# A helical minibinder against an AraC effector-binding domain

One glutamate stands out in this site, the only charged residue on strands that otherwise offer aromatic rings and a cysteine. Helices and proline-containing loops surround it. The target is an AraC effector-binding domain-containing protein from Burkholderia, possibly just one domain of it.

Target sequence: MTEYRVEIRQARAIDVLAVDHVGPYPEINRAFDTLSAWIGERGLFGPETQCIGIFHDDPHTTPAEQLHAQACFALGPATASINVTPPVTHAAIAGGEHAVLVHRGPYADLQQAYDWLYGTWLPNSGRESADAPPFELYLNSPADTQPADLVTEIHVPLR

Starting binder, 63 residues: NDARAAELYFRLFFTYMEAAAKGDDERAEFIRSLMRRASAAMRRGADPEAIQEIEDELREYLQ

Folding the sequences together gives this model.
Amino acid sequence: MTEYRVEIRQARAIDVLAVDHVGPYPEINRAFDTLSAWIGERGLFGPETQCIGIFHDDPHTTPAEQLHAQACFALGPATASINVTPPVTHAAIAGGEHAVLVHRGPYADLQQAYDWLYGTWLPNSGRESADAPPFELYLNSPADTQPADLVTEIHVPLR
Amino acid sequence: NDARAAELYFRLFFTYMEAAAKGDDERAEFIRSLMRRASAAMRRGADPEAIQEIEDELREYLQ
């Protein structure tokens, strides 16, 4: 366990394609499978692909079977122009200031980073979270990275 | 083509995340080994036979 580091960044809005997931957050892979198949069938994956998870509910206060998340891919500048069919929808991550925690370590440890970010950092920061959900950006891959070296950005949009 | 390989890769990635989050280390490591092979296949032009072999192994493992 190391000290967490948080940066305040001015972020651009990000247009994404999304599939909703309702249920325990570790099971979001089902929504990602659906979205990945939809994108793959249409040949839309490319080098600008970004994988994003948006987490709308606090697992400490919402029953697991009611948790709402969105599996998302950003596919580059033309993402908003892609015609979609259900269950795939368009969504946007708002730009503005974000508190960004750069997490290094196994994905199993992410929940304690959220707990620290919301329970310790944010109350002592002088800032307030926006009325937008936190989201995760997955910056490297288990394919070529040991669990201890995985990098995930947790973004909390700020007011 | 690259689309099939990318789809397989992300399926493996999120399967890995689920296993890792649940603390199923043996499952997570097996999936990570498939991800390495999928990533390598993608760098070599997404050979359909290599991709099919990985898809088959994943299917059998998940039975």

The binder lays its first helix across the site, while its second touches the target loop around Pro142. All structures and outcomes here come from computational prediction, not from measurement. Each variant is compared with the template, meaning the best design so far.

## The middle of helix 1

E18D ranks lower than the starting design. The binder's Glu18 rests against the target's Pro26 and Asn29 and hydrogen-bonds to Asn29, though it lies near the like charge of Glu27. With aspartate, the binder has no reliable predicted placement. The shorter side chain may lose the hydrogen bond while keeping the repulsion.

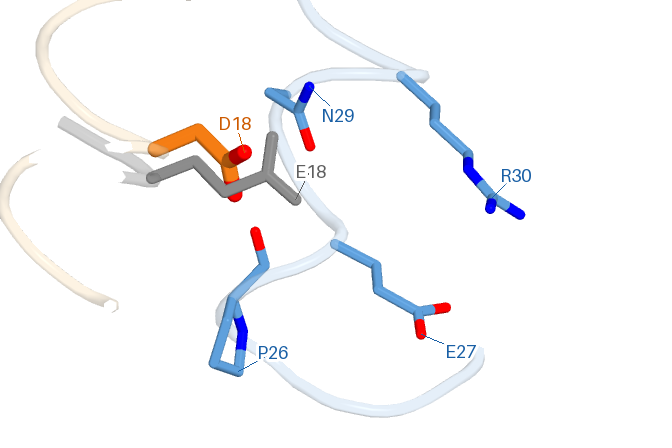
E18D near the target's Pro26, Glu27 and Asn29, with the old side chain gray, the new one orange and target residues blue. Only one of the repeated predictions is pictured each time, with dashes for its possible hydrogen bonds; the discussion ignores those that don't recur across predictions.

M17Y brings a large predicted gain and becomes the template. The binder's Met17 lies against the target's Tyr107 and Tyr138. Tyrosine keeps both, reaches Ile28 and hydrogen-bonds to the strand glutamate, Glu136. A rigid ring with a polar tip seems well matched to an aromatic pocket holding a carboxylate. Elsewhere, the binder's Phe14, Ala20 and Arg32 gain contacts with the target's Tyr138, Tyr107 and Thr145 backbone, respectively.

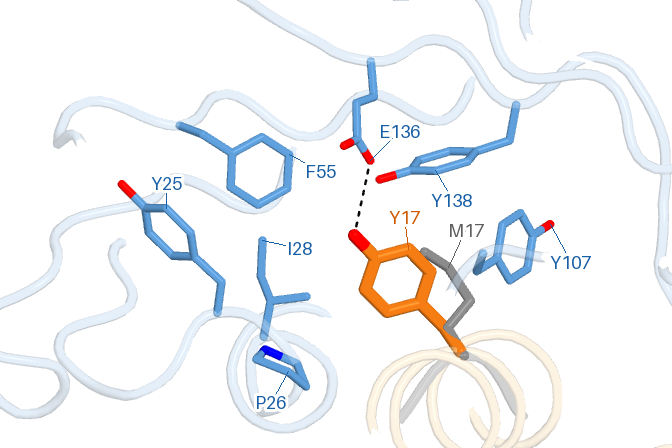
M17Y among the target's Ile28, Tyr107, Glu136 and Tyr138.

F13H is predicted to destabilize the complex. The binder's Phe13 nestles against the target's Tyr107, Tyr138 and Pro142. Histidine loses Tyr138 but hydrogen-bonds to Tyr107, and the binder's Tyr9 picks up the target's Ala143. These additions apparently cannot compensate for a smaller, more polar ring.

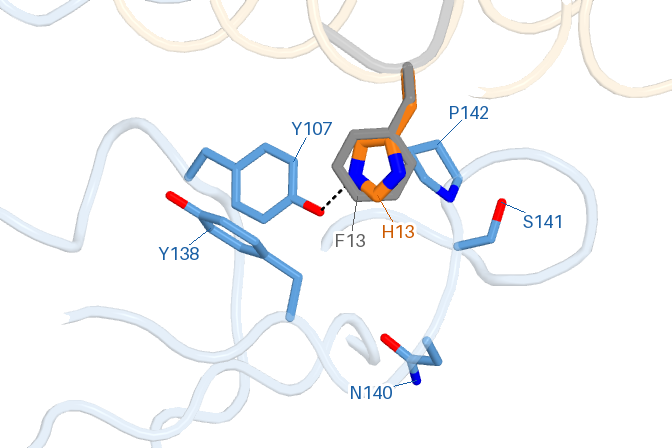
F13H beside the target's Tyr107, Tyr138 and Pro142.

Y17F ranks far lower. Phenylalanine still meets the target's Tyr107 and Tyr138 and trades Ile28 for Leu110, but it cannot hydrogen-bond to Glu136. Since the edit removes only a hydroxyl, that group probably accounts for much of the value of the binder's Tyr17.

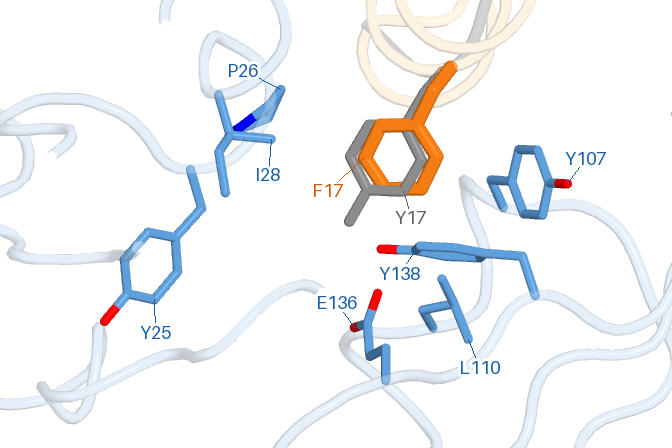
Y17F with the target's Ile28, Tyr107, Leu110, Glu136 and Tyr138.

With F13N, the predicted loss is large. The binder no longer settles into a dependable pose, so its new contacts cannot be read. Asparagine is smaller than histidine and has no ring, which suggests that position 13 needs a broad surface against the target's tyrosines and Pro142.

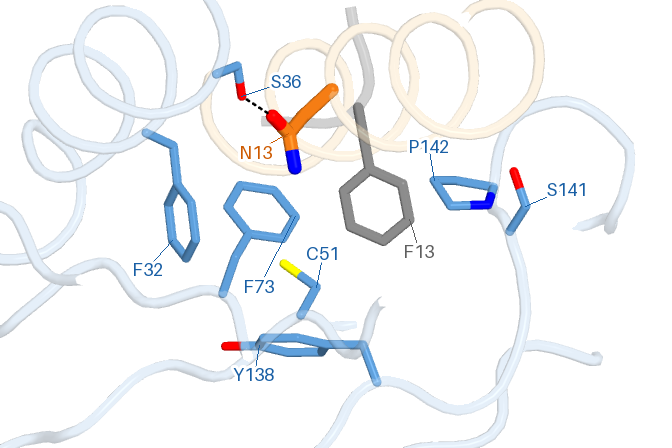
F13N near the target's Tyr138, Ser141 and Pro142.

## The start of helix 1 and the flanking contacts

E7F, F14L and R32D together rank far lower. In the template, Glu7 touches the target's Ser36 and Ala37, and Phe14 sits among Asn29, Phe32, Cys51 and Tyr138. The binder's Arg32, on helix 2, hydrogen-bonds to the backbone of the target's Pro142 and Thr145. The variant's placement is too uncertain to interpret. Added bulk at 7, a lost ring at 14 and lost hydrogen-bond donors at 32 could each contribute.

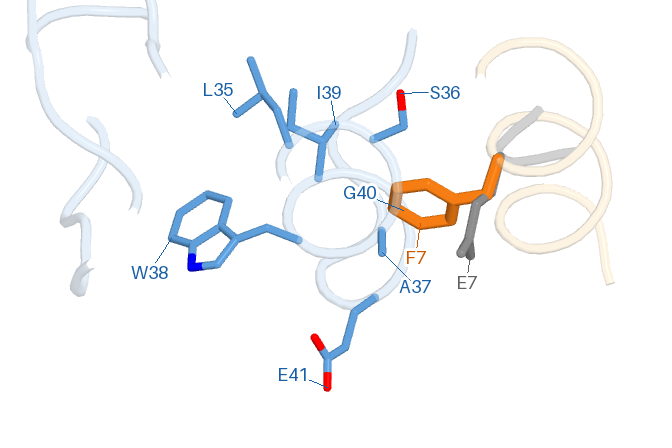
E7F near the target's Ser36, Ala37 and Gly40, with the variant laid onto the earlier design's pose.

A3Y gives a predicted loss. The binder's Ala3 touches Gly40 at the end of a target helix, and tyrosine extends this contact to Gly43. The contacts do not explain the loss, but they show that touching more of the target need not help.

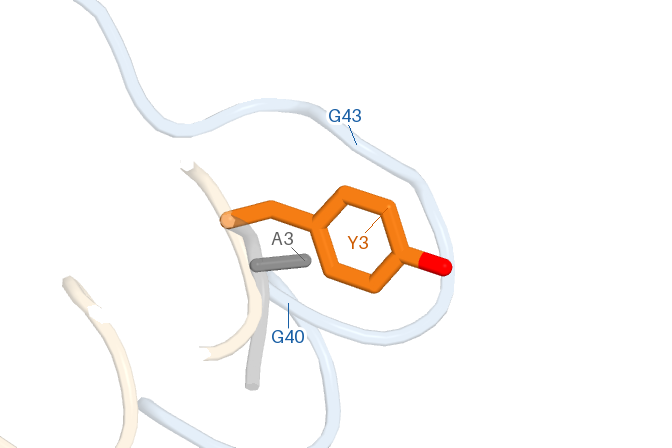
A3Y beside the target's Gly40 and Gly43.

F10Y is predicted to stabilize the complex and is carried forward. The binder's Phe10 occupies a patch formed by the target's Phe45, Thr49 and Phe73. Tyrosine keeps these neighbors and adds Cys51. No hydrogen bond appears for the hydroxyl, so the benefit may come from filling the patch more fully.

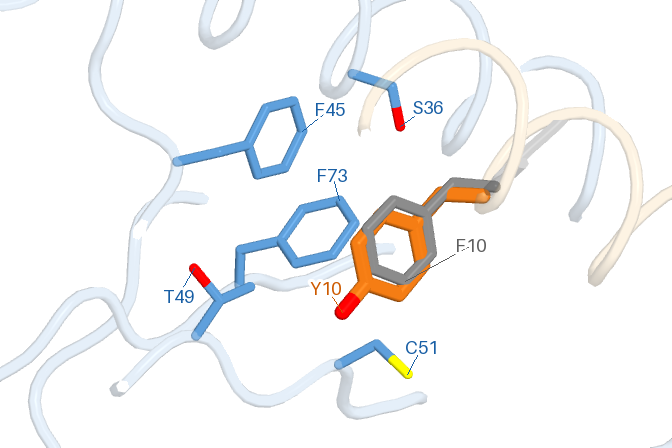
F10Y among the target's Phe45, Thr49, Cys51 and Phe73.

The combination of A3N, E7I and E18S ranks higher, and all three edits enter the template. The binder's Asn3 hydrogen-bonds to the backbone of the target's Gly40, which alanine only grazed. Ile7 lays a nonpolar side chain against Ala37 and Gly40, where glutamate met Ser36 and Ala37. Ser18 removes the negative charge near the target's Glu27 and hydrogen-bonds to the Pro26 backbone instead of Asn29, which it still touches.

Meanwhile, the binder's Phe13 gains the target's Ser141, and Tyr10 loses Thr49. Each edit is chemically plausible, but none can be credited alone.

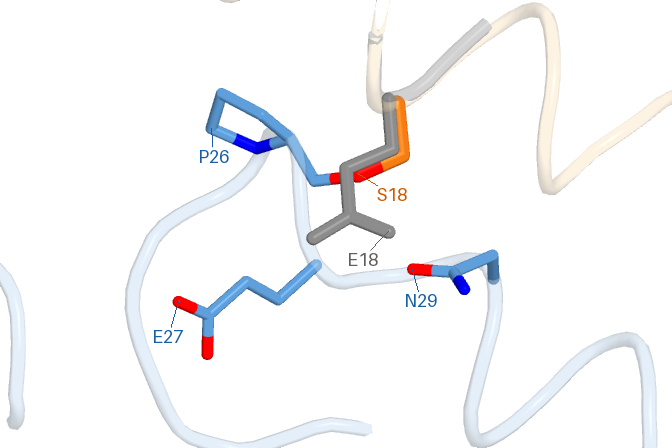
E18S beside the target's Pro26, Glu27 and Asn29.

Y9F leaves the ranking essentially unchanged, so the template keeps tyrosine. The binder's Tyr9 hydrogen-bonds to the target's Ser141, whereas phenylalanine only brushes Ser141 and Ala143. Unlike the bond to Glu136, this one seems dispensable, perhaps because water can readily replace it on a loop.

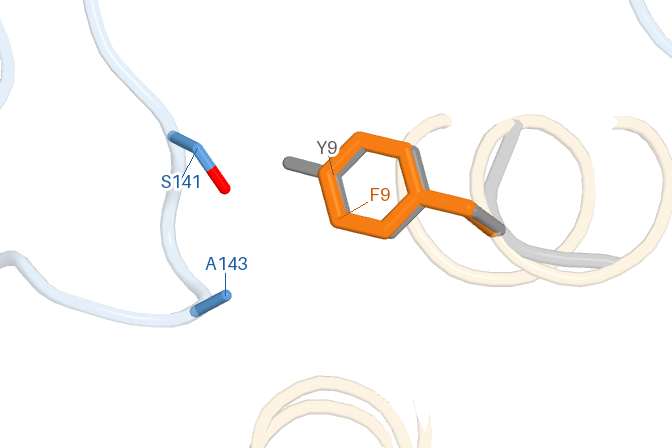
Y9F near the target's Ser141 and Ala143.

S18P, M35L and M42L are jointly predicted to destabilize the complex severely. The binder's Ser18 bonds to the target's Pro26 backbone. On helix 2, Met35 lies against the target's Pro142 and Ala143, while Met42 has no consistent partner. No trustworthy pose emerges for the variant. Proline is a natural suspect because it interrupts a helix's backbone hydrogen bonds, but its effect is not isolated.

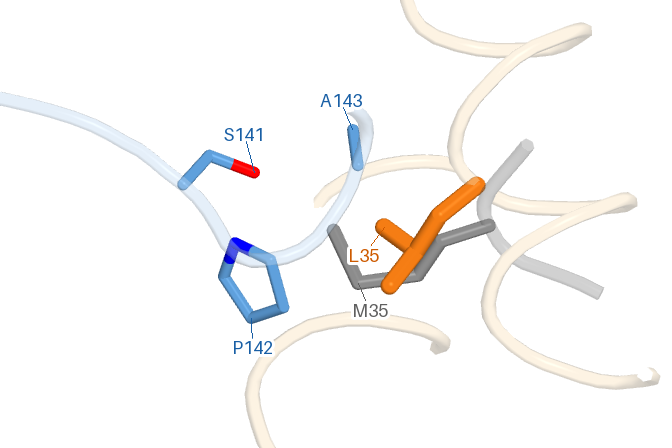
M35L beside the target's Ser141, Pro142 and Ala143.

## The aromatic core and its rim

A21N makes no appreciable difference to the ranking and is not kept. Late in helix 1, the binder's Ala21 touches the target's Pro26. Asparagine preserves that contact and adds Tyr107, so this rim position appears to have room for a somewhat larger side chain without rewarding it.

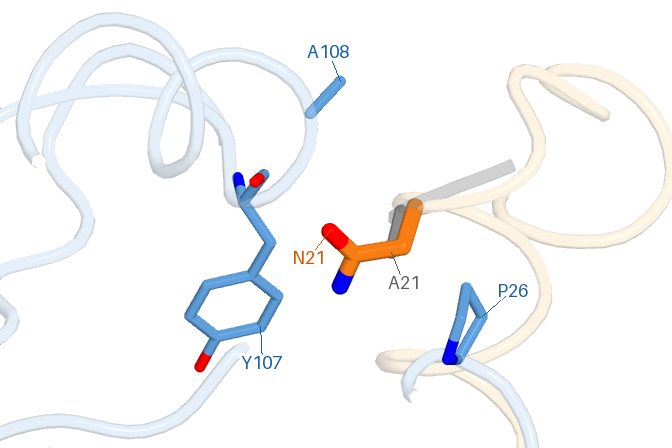
A21N near the target's Pro26, Tyr107 and Ala108.

For F13R, F14Y and A21H, the result is a large predicted loss. The binder's Arg13 gives up phenylalanine's contacts with the target's Tyr138, Ser141 and Pro142, instead touching Cys51 and hydrogen-bonding to the Asn140 backbone. Tyr14 exchanges the target's Tyr138 for Phe73, and His21 stays on Pro26. Losing the ring at 13 would fit the earlier variants, although the other edits may share responsibility.

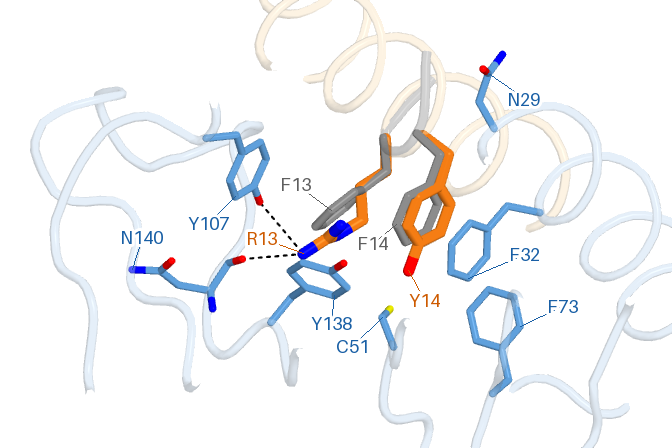
F14Y and F13R among the target's Phe32, Cys51, Phe73, Tyr138 and Asn140.

R11K ranks level with the template, which retains arginine. The binder's Arg11 hardly reaches the target's Asp33, while lysine forms a salt bridge with it. Such a pair may yield little at the edge of an interface, where water already stabilizes both charges.

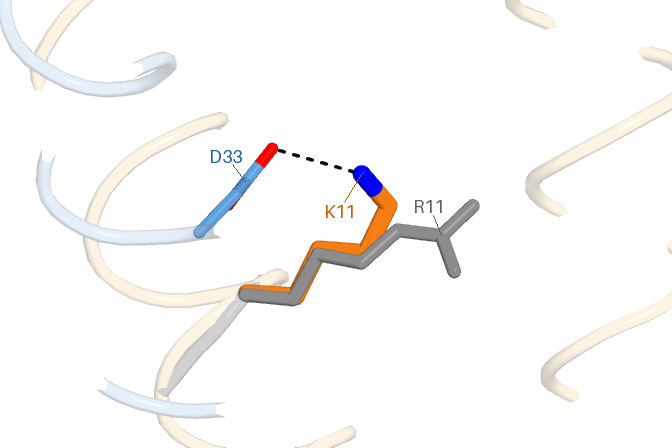
R11K beside the target's Asp33.

A variant carrying N3H, F14H and Y17R falls far lower in the ranking. The binder's His3 lacks asparagine's hydrogen bond to the target's Gly40, and His14 keeps Asn29 and Phe32 but loses Cys51 and Tyr138. Arg17 forms a salt bridge with Glu136 and a hydrogen bond to Tyr138, yet loses Ile28. The binder's Phe13 and Ala21 also part from the target's Ser141 and Pro26, respectively.

Pairing with Glu136 is therefore not enough to rescue this combination. Poorer core packing may be the cause, but arginine's own effect is unknown.

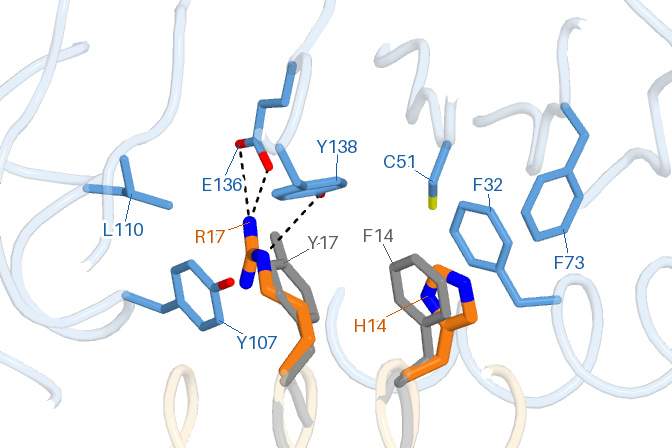
Y17R and F14H with the target's Phe32, Cys51, Tyr107, Glu136 and Tyr138.

F13W is predicted to leave the stability of the complex about the same, and Phe13 stays. Tryptophan keeps the target's Ser141 and Pro142, loses Tyr138, adds Cys51 and Asn140, and hydrogen-bonds to Tyr107. Histidine also lost Tyr138 and bonded to Tyr107 but ranked lower, so a large hydrophobic ring seems to matter more than any particular partner.

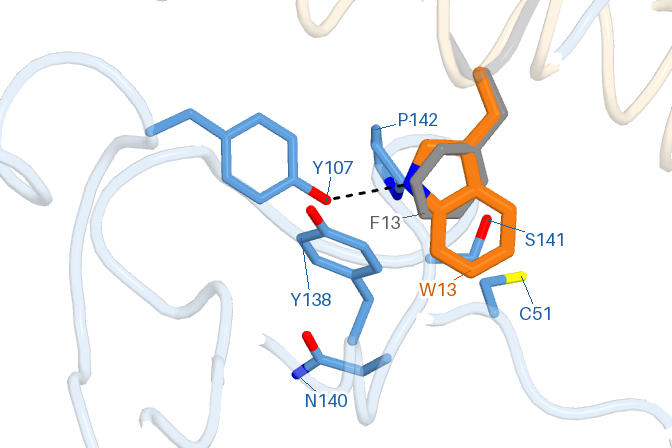
F13W among the target's Cys51, Tyr107, Tyr138, Ser141 and Pro142.

F14E produces a large predicted loss. Glutamate still touches the target's Asn29 and Phe32, but it loses Cys51 and Tyr138 and brings a negative charge close to Asp33. Lost packing and repulsion probably both count.

The surrounding contacts shift too. The binder's Asn3 loses its hydrogen bond, Phe13 leaves the target's Ser141, and Tyr17 leaves Ile28. New contacts from the binder's Asn3 to Gly43 and Tyr10 to Thr49, plus a salt bridge from Arg11 to Asp33, do not make up the difference.

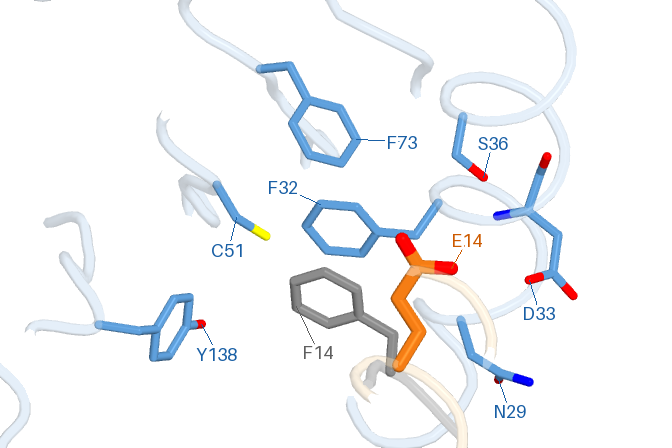
F14E near the target's Asn29, Phe32, Asp33, Cys51 and Tyr138.

## The whole interface

The best design carries A3N, E7I, F10Y, M17Y and E18S. It ranks far higher than the start, and its interface is predicted with confidence.

Final binder: NDNRAAILYYRLFFTYYSAAAKGDDERAEFIRSLMRRASAAMRRGADPEAIQEIEDELREYLQ

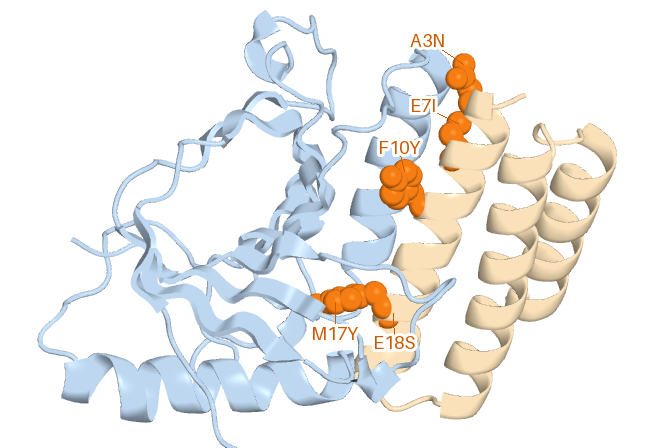
The final complex, with the target pale blue, the binder pale orange and the side chains that differ from the start as orange spheres.

The predictions favor an aromatic stripe along helix 1, at binder positions 10, 13, 14 and 17. The clearest preference is for tyrosine at 17, with its ring against the target's Tyr107 and Tyr138 and its hydroxyl bonded to Glu136. Position 10 prefers tyrosine to phenylalanine against the target's Phe45, Cys51 and Phe73. Position 13 takes a large hydrophobic ring, either phenylalanine or tryptophan. Phenylalanine remains the choice at 14, although only glutamate is tested there on its own.

Around this core, the binder's Asn3, Ile7 and Ser18 are favored as a set, offering hydrogen bonds to the target's backbone and a nonpolar contact. Arg32 and Met35 meet the target's Pro142 loop, but their individual importance is untested. Positions 9, 11 and 21 tolerate the modest single edits tried.

The predictions argue against small polar residues at 13, removing the hydroxyl at 17, tyrosine at 3, and placing glutamate at 14 or aspartate at 18, near the target's Asp33 and Glu27. Proline within helix 1 is also a risk on general chemical grounds.